# Interface mutations in a nanobody directed at an IPT/TIG domain

The target is the IPT/TIG domain of calmodulin-binding transcription activator homolog 1 from Caenorhabditis elegans.

Target sequence: EMTPSSSSLKGGQKMLVVGGYYRKGHEYKISFGRGRMMPAVLIHAGVLSCVIPPSAKPEVVQIRVFCNGQAISTASEFTYE

Starting nanobody (VHH), numbered sequentially along the chain: EVQLVESGGGLVQAGDSLRLSCTASGRTISNLVSAWFRQAPGKEREFVSVILKQFGYTDYADSVRGRFSISADSAKNTVYLQMNSLKPEDTAVYYCAVKTRMVLVVFGSPRHYDHWGQGTQVTVSS

A model of the two together, with the target as the first chain:
Amino acid sequence: EMTPSSSSLKGGQKMLVVGGYYRKGHEYKISFGRGRMMPAVLIHAGVLSCVIPPSAKPEVVQIRVFCNGQAISTASEFTYE
Amino acid sequence: EVQLVESGGGLVQAGDSLRLSCTASGRTISNLVSAWFRQAPGKEREFVSVILKQFGYTDYADSVRGRFSISADSAKNTVYLQMNSLKPEDTAVYYCAVKTRMVLVVFGSPRHYDHWGQGTQVTVSS
Repeated sequence: EMTPSSSSLKGGQKMLVVGGYYRKGHEYKISFGRGRMMPAVLIHAGVLSCVIPPSAKPEVVQIRVFCNGQAISTASEFTYE
Repeated sequence: EVQLVESGGGLVQAGDSLRLSCTASGRTISNLVSAWFRQAPGKEREFVSVILKQFGYTDYADSVRGRFSISADSAKNTVYLQMNSLKPEDTAVYYCAVKTRMVLVVFGSPRHYDHWGQGTQVTVSS
């Protein structure tokens, strides 16, 4: 276990995705690498919130935003430590 | 360069209120993720509250929710933490922190933030 990133590996913290054109009435999800899809809540204009899922190991994954099942963002890097 | 100056700490009694201020220079606070953290002796820094002024978003640690309120005054480039119904367990050095604009924001982690103030002591006696 890596002490500086133990909370990141455990997940459970909120993450915000800021700056997109997100609309009411749509279903948003955020992927954390392959196979980890987390529901996202539109909390303000341009801001989505999701809970970070746990990871079994330190790694860098790609984050993508999905709207109604379709990817609407390019990938962004996220690091589990 | 971003510089942060905190003020408003002091010694108060349980049940009292206190307002902390954090004035930024070099960048406007409306473009920043601004947060308050606190650190009691022998403990790790813990998240208290966050504001993303540009988006009208605020959030709080469960231990302070309903008692503390974060706000910002863009004209004065200042972030405030209004602390009501203070308890002895709120005793800590309070730190202001900011992060420049980012797409992904993990606001509860001290490592997320680029710039920190020097801290201001809040002591709550019973």

All structures here are computer models, and every effect on binding is predicted by evaluating those models rather than measured.

## The CDR2 and CDR3 loops

In the first step, the CDR3 variant V106S is predicted to be affinity-lowering. Neither it nor the starting nanobody can be placed reliably on the target, so no contact explains the cost of exchanging valine for a small polar residue. The starting sequence remains the baseline, the best design so far, on which the next step is built and against which it is judged.

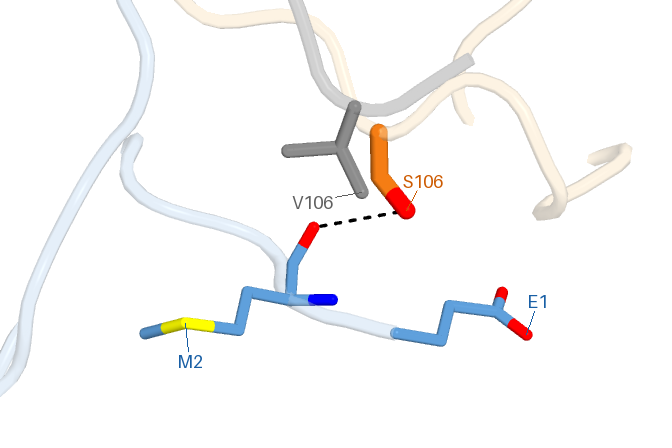
V106S near target E1 and M2, with the old binder laid onto the new pose, the old side chain in gray, the new one in orange and target residues in blue. The close-ups each come from a single predicted structure, whose polar contacts are dashed; the text goes by what most predictions agree on, which may be fewer bonds.

Taken as a pair, D59G+L104M appears in the models to disfavor binding. It removes a negative charge from CDR2 and puts a more flexible hydrophobic side chain in CDR3. The binding geometry is still uncertain, and the loss cannot be assigned to either mutation.

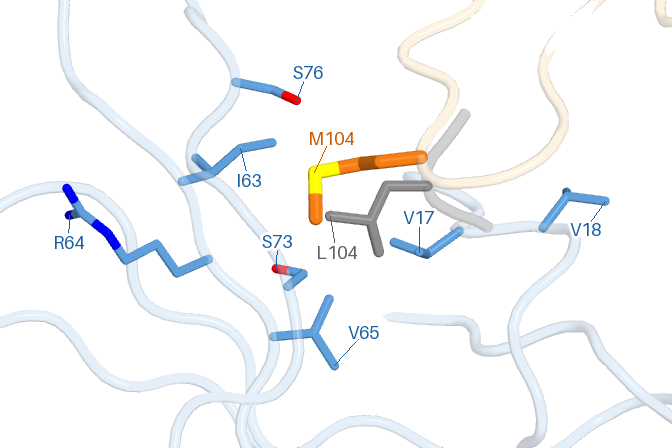
L104M near target V17, V18, I63 and V65, with the old binder superimposed on the new pose.

If the binder takes on L52F+V103E, its engagement with the target is expected to be impaired. CDR2 gains an aromatic ring and CDR3 a carboxylate, but without a dependable model of the complex it is unclear which is unwelcome.

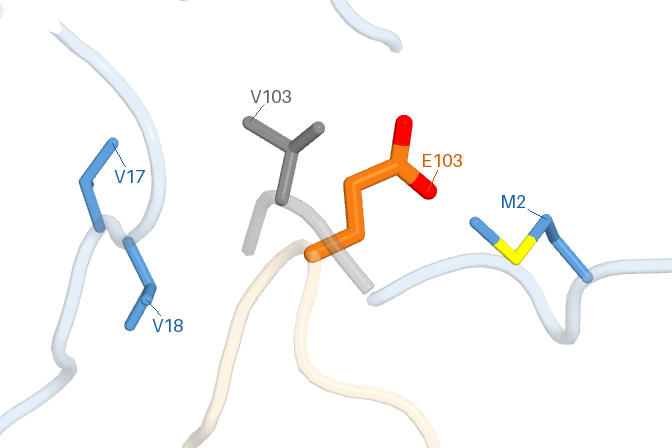
V103E with target M2, V17 and V18.

Variant G56L+Y57M is computed to lower affinity. Replacing glycine restricts the CDR2 backbone, while replacing tyrosine removes a ring and its hydroxyl. Either could matter, although the unresolved pose offers no evidence.

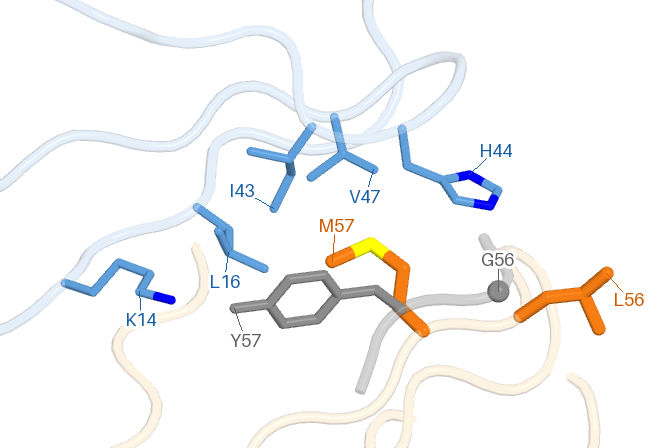
G56L+Y57M with target K14, L16, I43, H44 and V47.

On its own, V105P appears to weaken predicted binding. Proline constrains the CDR3 backbone and lacks an amide hydrogen to donate, both plausible liabilities. No specific contact can be implicated, since the nanobody again has no well-defined position.

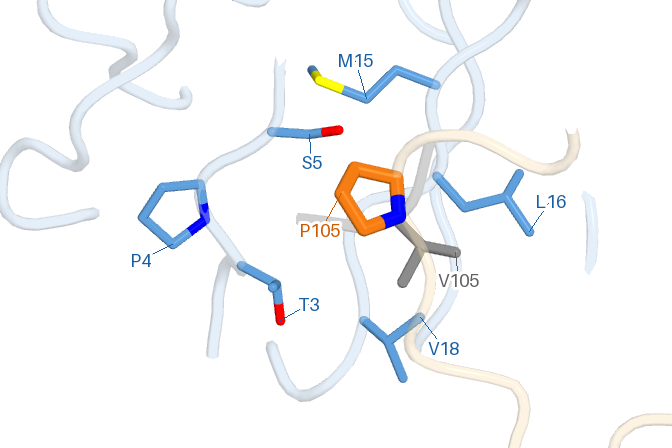
V105P with target residues including S5, M15, L16 and V18.

With F55D, the binder's modelled engagement is also impaired. A short, charged side chain replaces an aromatic one in CDR2. The result suggests that the ring is useful, though the placement is too uncertain to identify a partner for it.

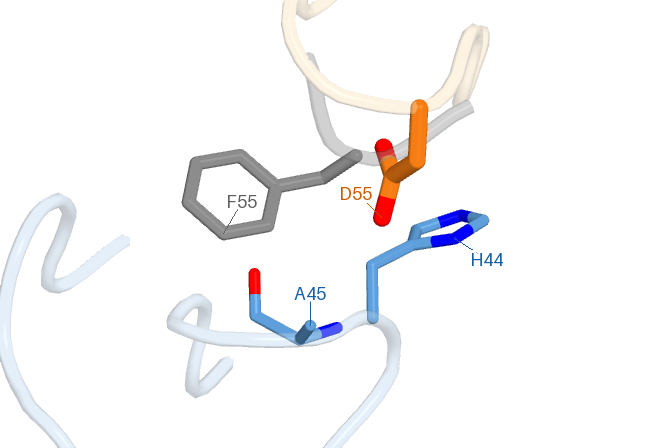
F55D near target H44 and A45, with the old binder overlaid on the new pose.

Variant F55Y+V103G is predicted to be strongly affinity-enhancing, and it becomes the baseline. The nanobody now adopts a well-defined pose. Binder Y55 rests against target V18, H44, G46 and V47, a largely nonpolar patch suited to an aromatic ring, while binder G103 forms a main-chain hydrogen bond with the backbone of target V18. Glycine may let CDR3 approach this target strand more easily than a β-branched valine does. Because the mutations arrive together, this step does not reveal their separate shares of the gain.

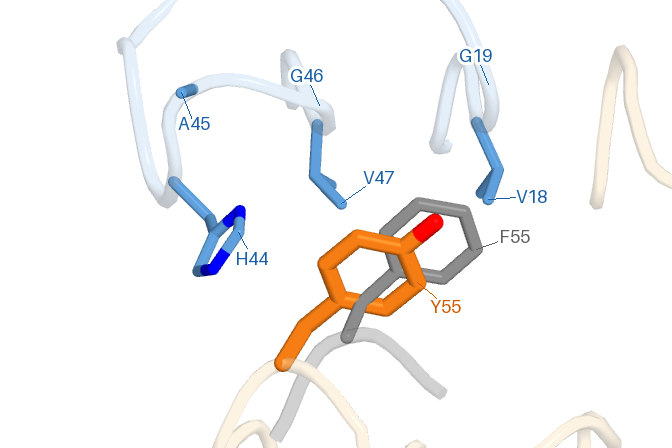
F55Y with target residues including V18, H44, G46 and V47.

Taken on its own, L104M appears to disfavor binding in the predictions. Binder L104 lies against target S5, M15, V17, I63 and S76 and makes a backbone hydrogen bond to S5. Methionine retains the hydrophobic partners but loses the serines, and a new contact between binder V105 and target L16 does not make up the difference. The slender, flexible methionine probably fills this site less well than leucine, which is kept.

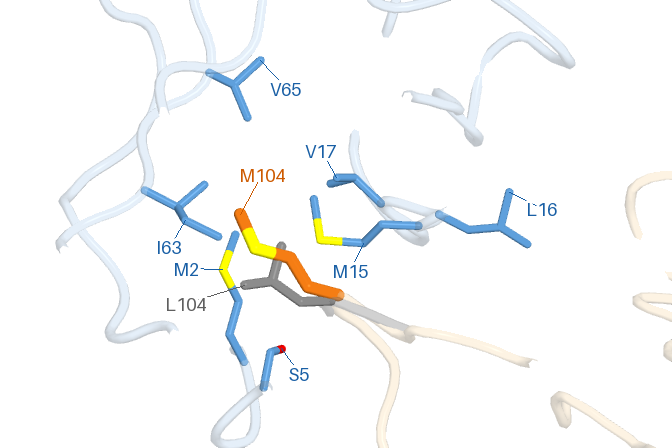
L104M with target residues including S5, M15, V17 and I63.

If the binder takes on Y55G+R111K, its predicted engagement is impaired. Lysine preserves the salt bridge from binder position 111 to target E81, whereas G55 only grazes target H44 in the patch that tyrosine covered. The surroundings also shift: binder L52 moves from target L16 to H44 and V47, and binder Q54 meets target H44. Binder Y57 and M102 lose target L16 and V18, respectively. The missing ring is the likelier cause, although the pair does not isolate it.

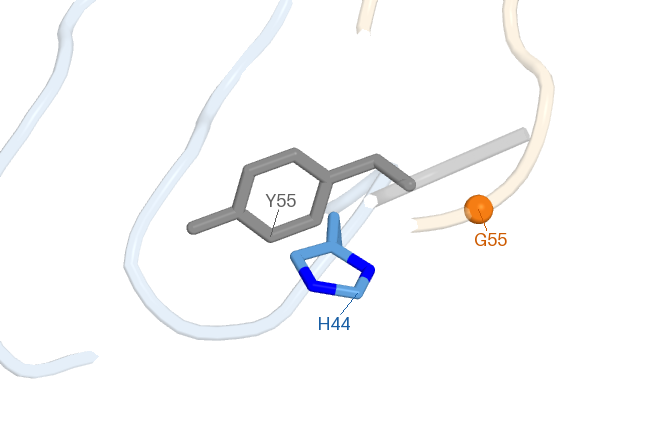
Y55G beside target H44, with the old binder laid onto the new pose.

## The C-terminal flank of CDR3

Taken together, G108S+S109D appears to favor binding in the models, and both mutations are carried forward. Binder G108 has no persistent partner, but S108 hydrogen-bonds to target Q13. Binder position 109 stays peripheral, brushing target S6 as serine and both S6 and Q13 as aspartate. Binder H112 also gains a contact with target P4. A small polar residue is a natural partner for a glutamine amide, so the new hydrogen bond may contribute, though an effect of the added charge cannot be excluded.

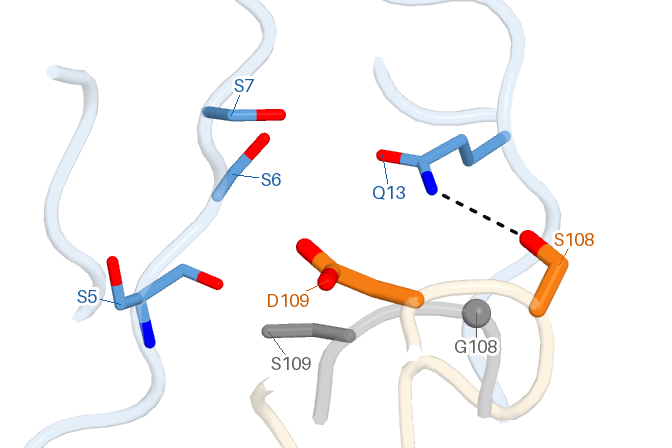
G108S+S109D with target S5, S6, S7 and Q13.

Variant H112T is computed to be affinity-enhancing and joins the baseline. The local contacts do not explain this, since histidine leans on target P4 and S5 while threonine makes no lasting contact. The gains lie elsewhere: binder L52 reaches target V18, binder M102 forms a backbone hydrogen bond to target T3, and binder L104 meets target M2. One interpretation is that a smaller residue at the rim allows the rest of the interface to settle more closely.

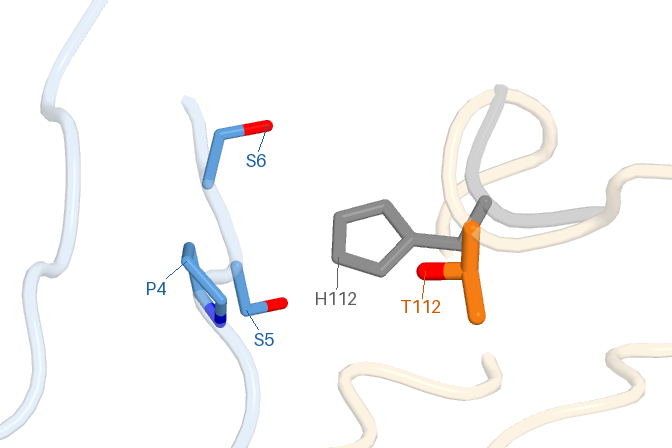
H112T with target P4, S5 and S6.

If the binder acquires F107Y+S108M, its engagement is expected to be roughly preserved. Tyrosine lies against target K14 and L16 just as phenylalanine does, suggesting that the site accommodates the extra hydroxyl. Binder M108 gives up the hydrogen bond to target Q13 for a glancing contact, and binder L52 loses target V18. That hydrogen bond therefore seems dispensable, unless the tyrosine offsets its loss. Neither mutation is retained.

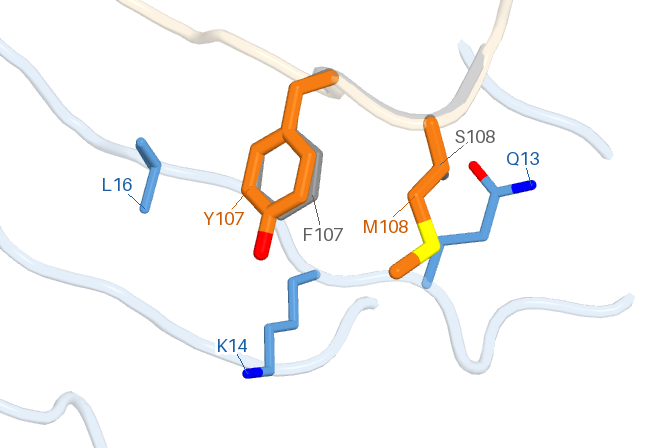
F107Y+S108M with target Q13, K14 and L16.

## The surface around target M15 and L16

By itself, Y57P is predicted to disfavor binding severely. In the baseline, binder Y57 covers the aliphatic side chains of target L16 and I43; with proline, the complex no longer has a reliable geometry. The mutation removes a broad packing surface and may also distort CDR2, close to binder Y55. These effects cannot be separated here.

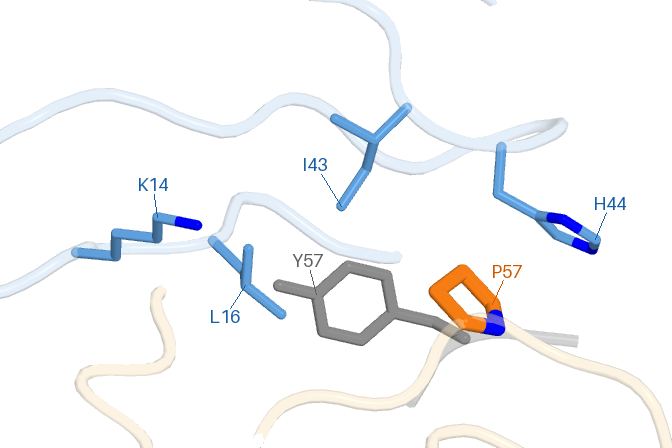
Y57P with target K14, L16, I43 and H44.

Variant V105A+V106E is modelled as sharply affinity-lowering. Beforehand, binder V105 is hydrogen-bonded to target L16 through their main chains, and binder V106 sits against target Q13, M15 and I52. Afterwards, no trustworthy pose remains. Alanine could in principle keep a backbone bond, so a carboxylate beside the nonpolar M15 and I52 is the more plausible difficulty. Alanine's weaker preference for extended conformations may add to it.

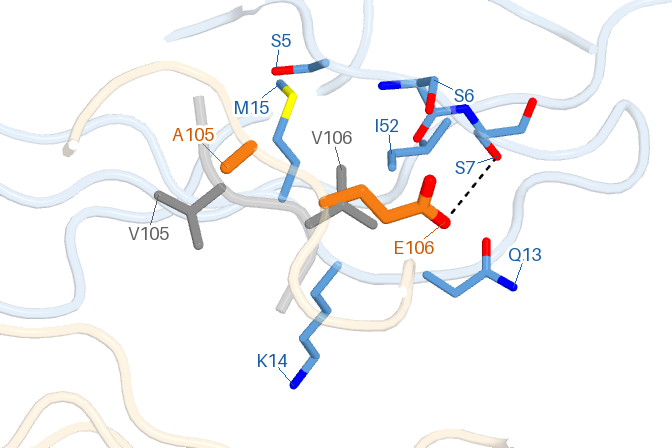
V105A+V106E with target residues including Q13, K14, M15 and I52.

If the binder takes on Y55G+L104D, its computed engagement is greatly impaired. The defined pose is lost again. Glycine removes the ring that covers target V18, H44, G46 and V47, and aspartate introduces charge where leucine meets target M2, S5, M15, V17 and I63. Y55G+R111K retained a pose on an earlier baseline, which suggests that the cost of burying aspartate is an important part of this larger loss.

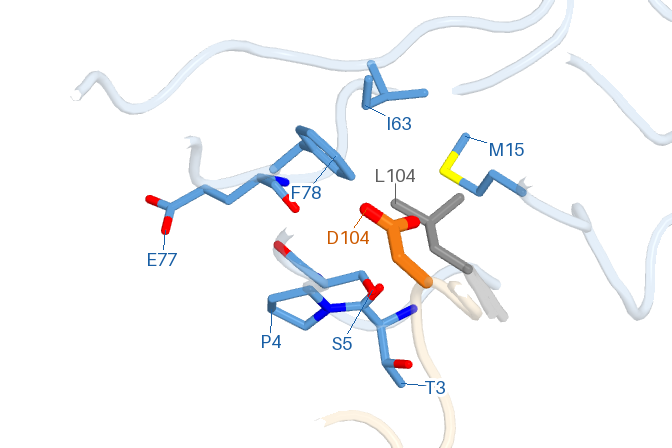
L104D near target S5, M15, I63 and F78, with the variant superimposed on the earlier design's pose.

## The CDR3 segment from 101 to 107

Taken as a pair, M102I+V106L appears to weaken modelled binding. Binder I102 still touches target V18 but lacks the backbone hydrogen bond to T3. Binder L106 keeps target I52 and reaches S7, at the expense of Q13 and M15. The losses extend along the loop, to the contacts of binder R101 with target T3 and binder L104 with target S5, and to the hydrogen bond between binder S108 and target Q13. Even conservative hydrophobic exchanges seem able to shift how this segment lies.

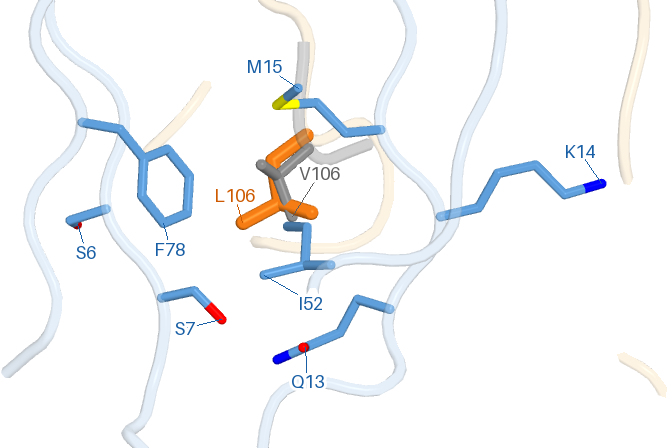
V106L with target residues including S7, Q13, M15 and I52.

Variant V106W+F107L is predicted to lower affinity. Tryptophan retains target Q13 and I52, adds S8 and F78, and loses M15. Binder L107 keeps the packing against target K14 and L16 and gains a main-chain hydrogen bond with K14. Further along, however, binder R101 and M102 lose their interactions with target T3, and binder L104 leaves target M2. Accommodating the large indole may draw the loop away from the target's N-terminal segment, though the ring lost at binder position 107 could also matter.

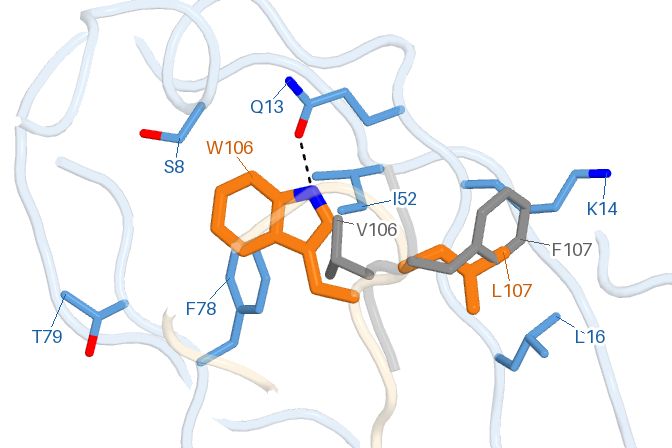
V106W+F107L with target residues including S8, Q13, K14, L16, I52 and F78.

With R101S+L104F, the binder's predicted engagement is essentially preserved, and the baseline stands. Phenylalanine keeps target M15, V17 and I63, exchanges packing against M2 and S5 for V65 and S76, and forms a backbone hydrogen bond to S5. Meanwhile, binder S101 lacks arginine's contact with target T3, and binder M102 loses its hydrogen bond to the same residue. The hydrophobic site evidently has room for a ring, although opposing effects of the two mutations may be cancelling.

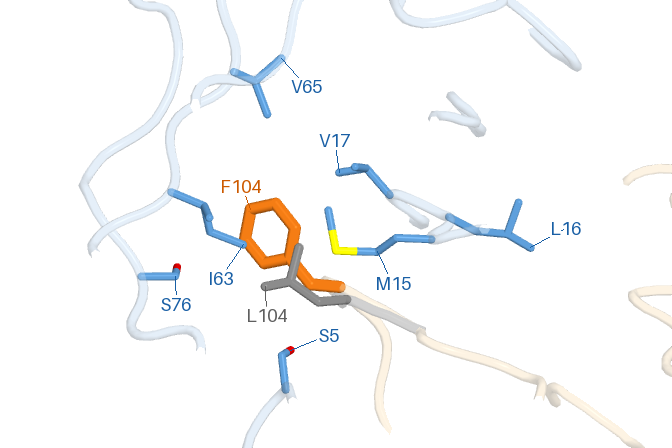
L104F with target residues including S5, M15, V17, I63, V65 and S76.

Taken on its own, G103I appears to disfavor binding in the models. The main-chain hydrogen bond with target V18 survives, so it does not require glycine. What disappears is the packing of binder L52 against target V18, the hydrogen bond from binder M102 to target T3, and the contact of binder L104 with target M2. A bulky side chain here probably prevents close seating of the surrounding residues, consistent with the poorer predictions for earlier designs bearing valine or glutamate.

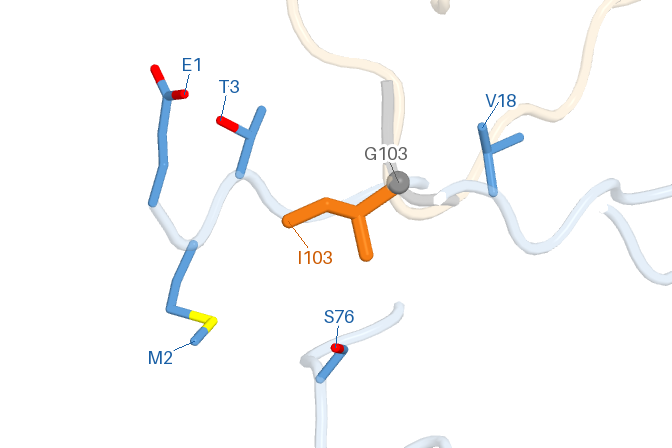
G103I with target E1, M2, T3, V18 and S76.

## The complete interface

The best design overall carries F55Y+V103G+G108S+S109D+H112T. It is predicted to bind far better than the starting nanobody, and its interface is modelled with confidence.

Final sequence: EVQLVESGGGLVQAGDSLRLSCTASGRTISNLVSAWFRQAPGKEREFVSVILKQYGYTDYADSVRGRFSISADSAKNTVYLQMNSLKPEDTAVYYCAVKTRMGLVVFSDPRTYDHWGQGTQVTVSS

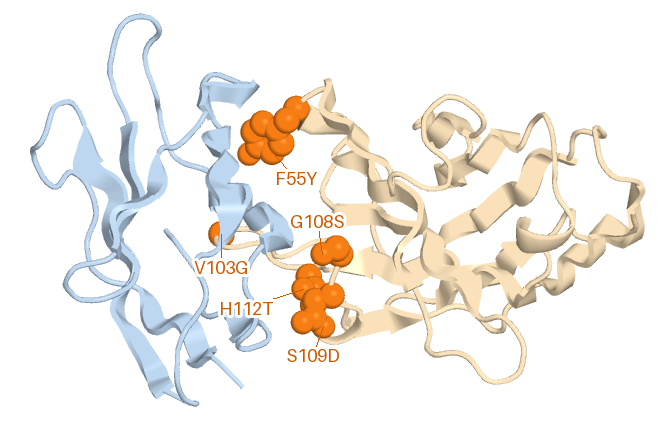
The whole final complex, with the target in pale blue, the binder in pale orange and the side chains that differ from the start as orange spheres.

The predictions favor a binder whose CDR3 runs alongside a target strand, with the backbones of binder residues 103 and 105 hydrogen-bonded to target V18 and L16. Glycine is the preferred residue among those tried at 103, and neither variant replacing valine at 105 improves on it. Binder position 104 needs a substantial hydrophobic side chain against target M15, V17 and I63: leucine serves, phenylalanine seems tolerated, and methionine does less well. Compact valine is favored at binder position 106, against target Q13, M15 and I52, while phenylalanine or apparently tyrosine at 107 covers target K14 and L16.

In CDR2, the models favor tyrosines at 55 and 57, which together with binder L52 cover the surface formed by target L16, V18, I43, H44 and V47. Polar interactions complete the interface, with binder D59 and R111 forming salt bridges to target K14 and E81, although their individual value is not established. At the CDR3 rim, the predictions prefer S108 together with D109, and threonine over the larger histidine at 112.

The same predictions argue against proline at binder positions 57 and 105, loss of the ring at 55, and bulk at 103. Variants with acidic residues at 103, 104 or 106, or with larger side chains at 106, also fare worse, though each carries a second mutation; serine at 106 is unfavorable alone in the starting design. Overall, the models favor side chains that fit their own patch of the target while leaving the rest of CDR3 closely seated.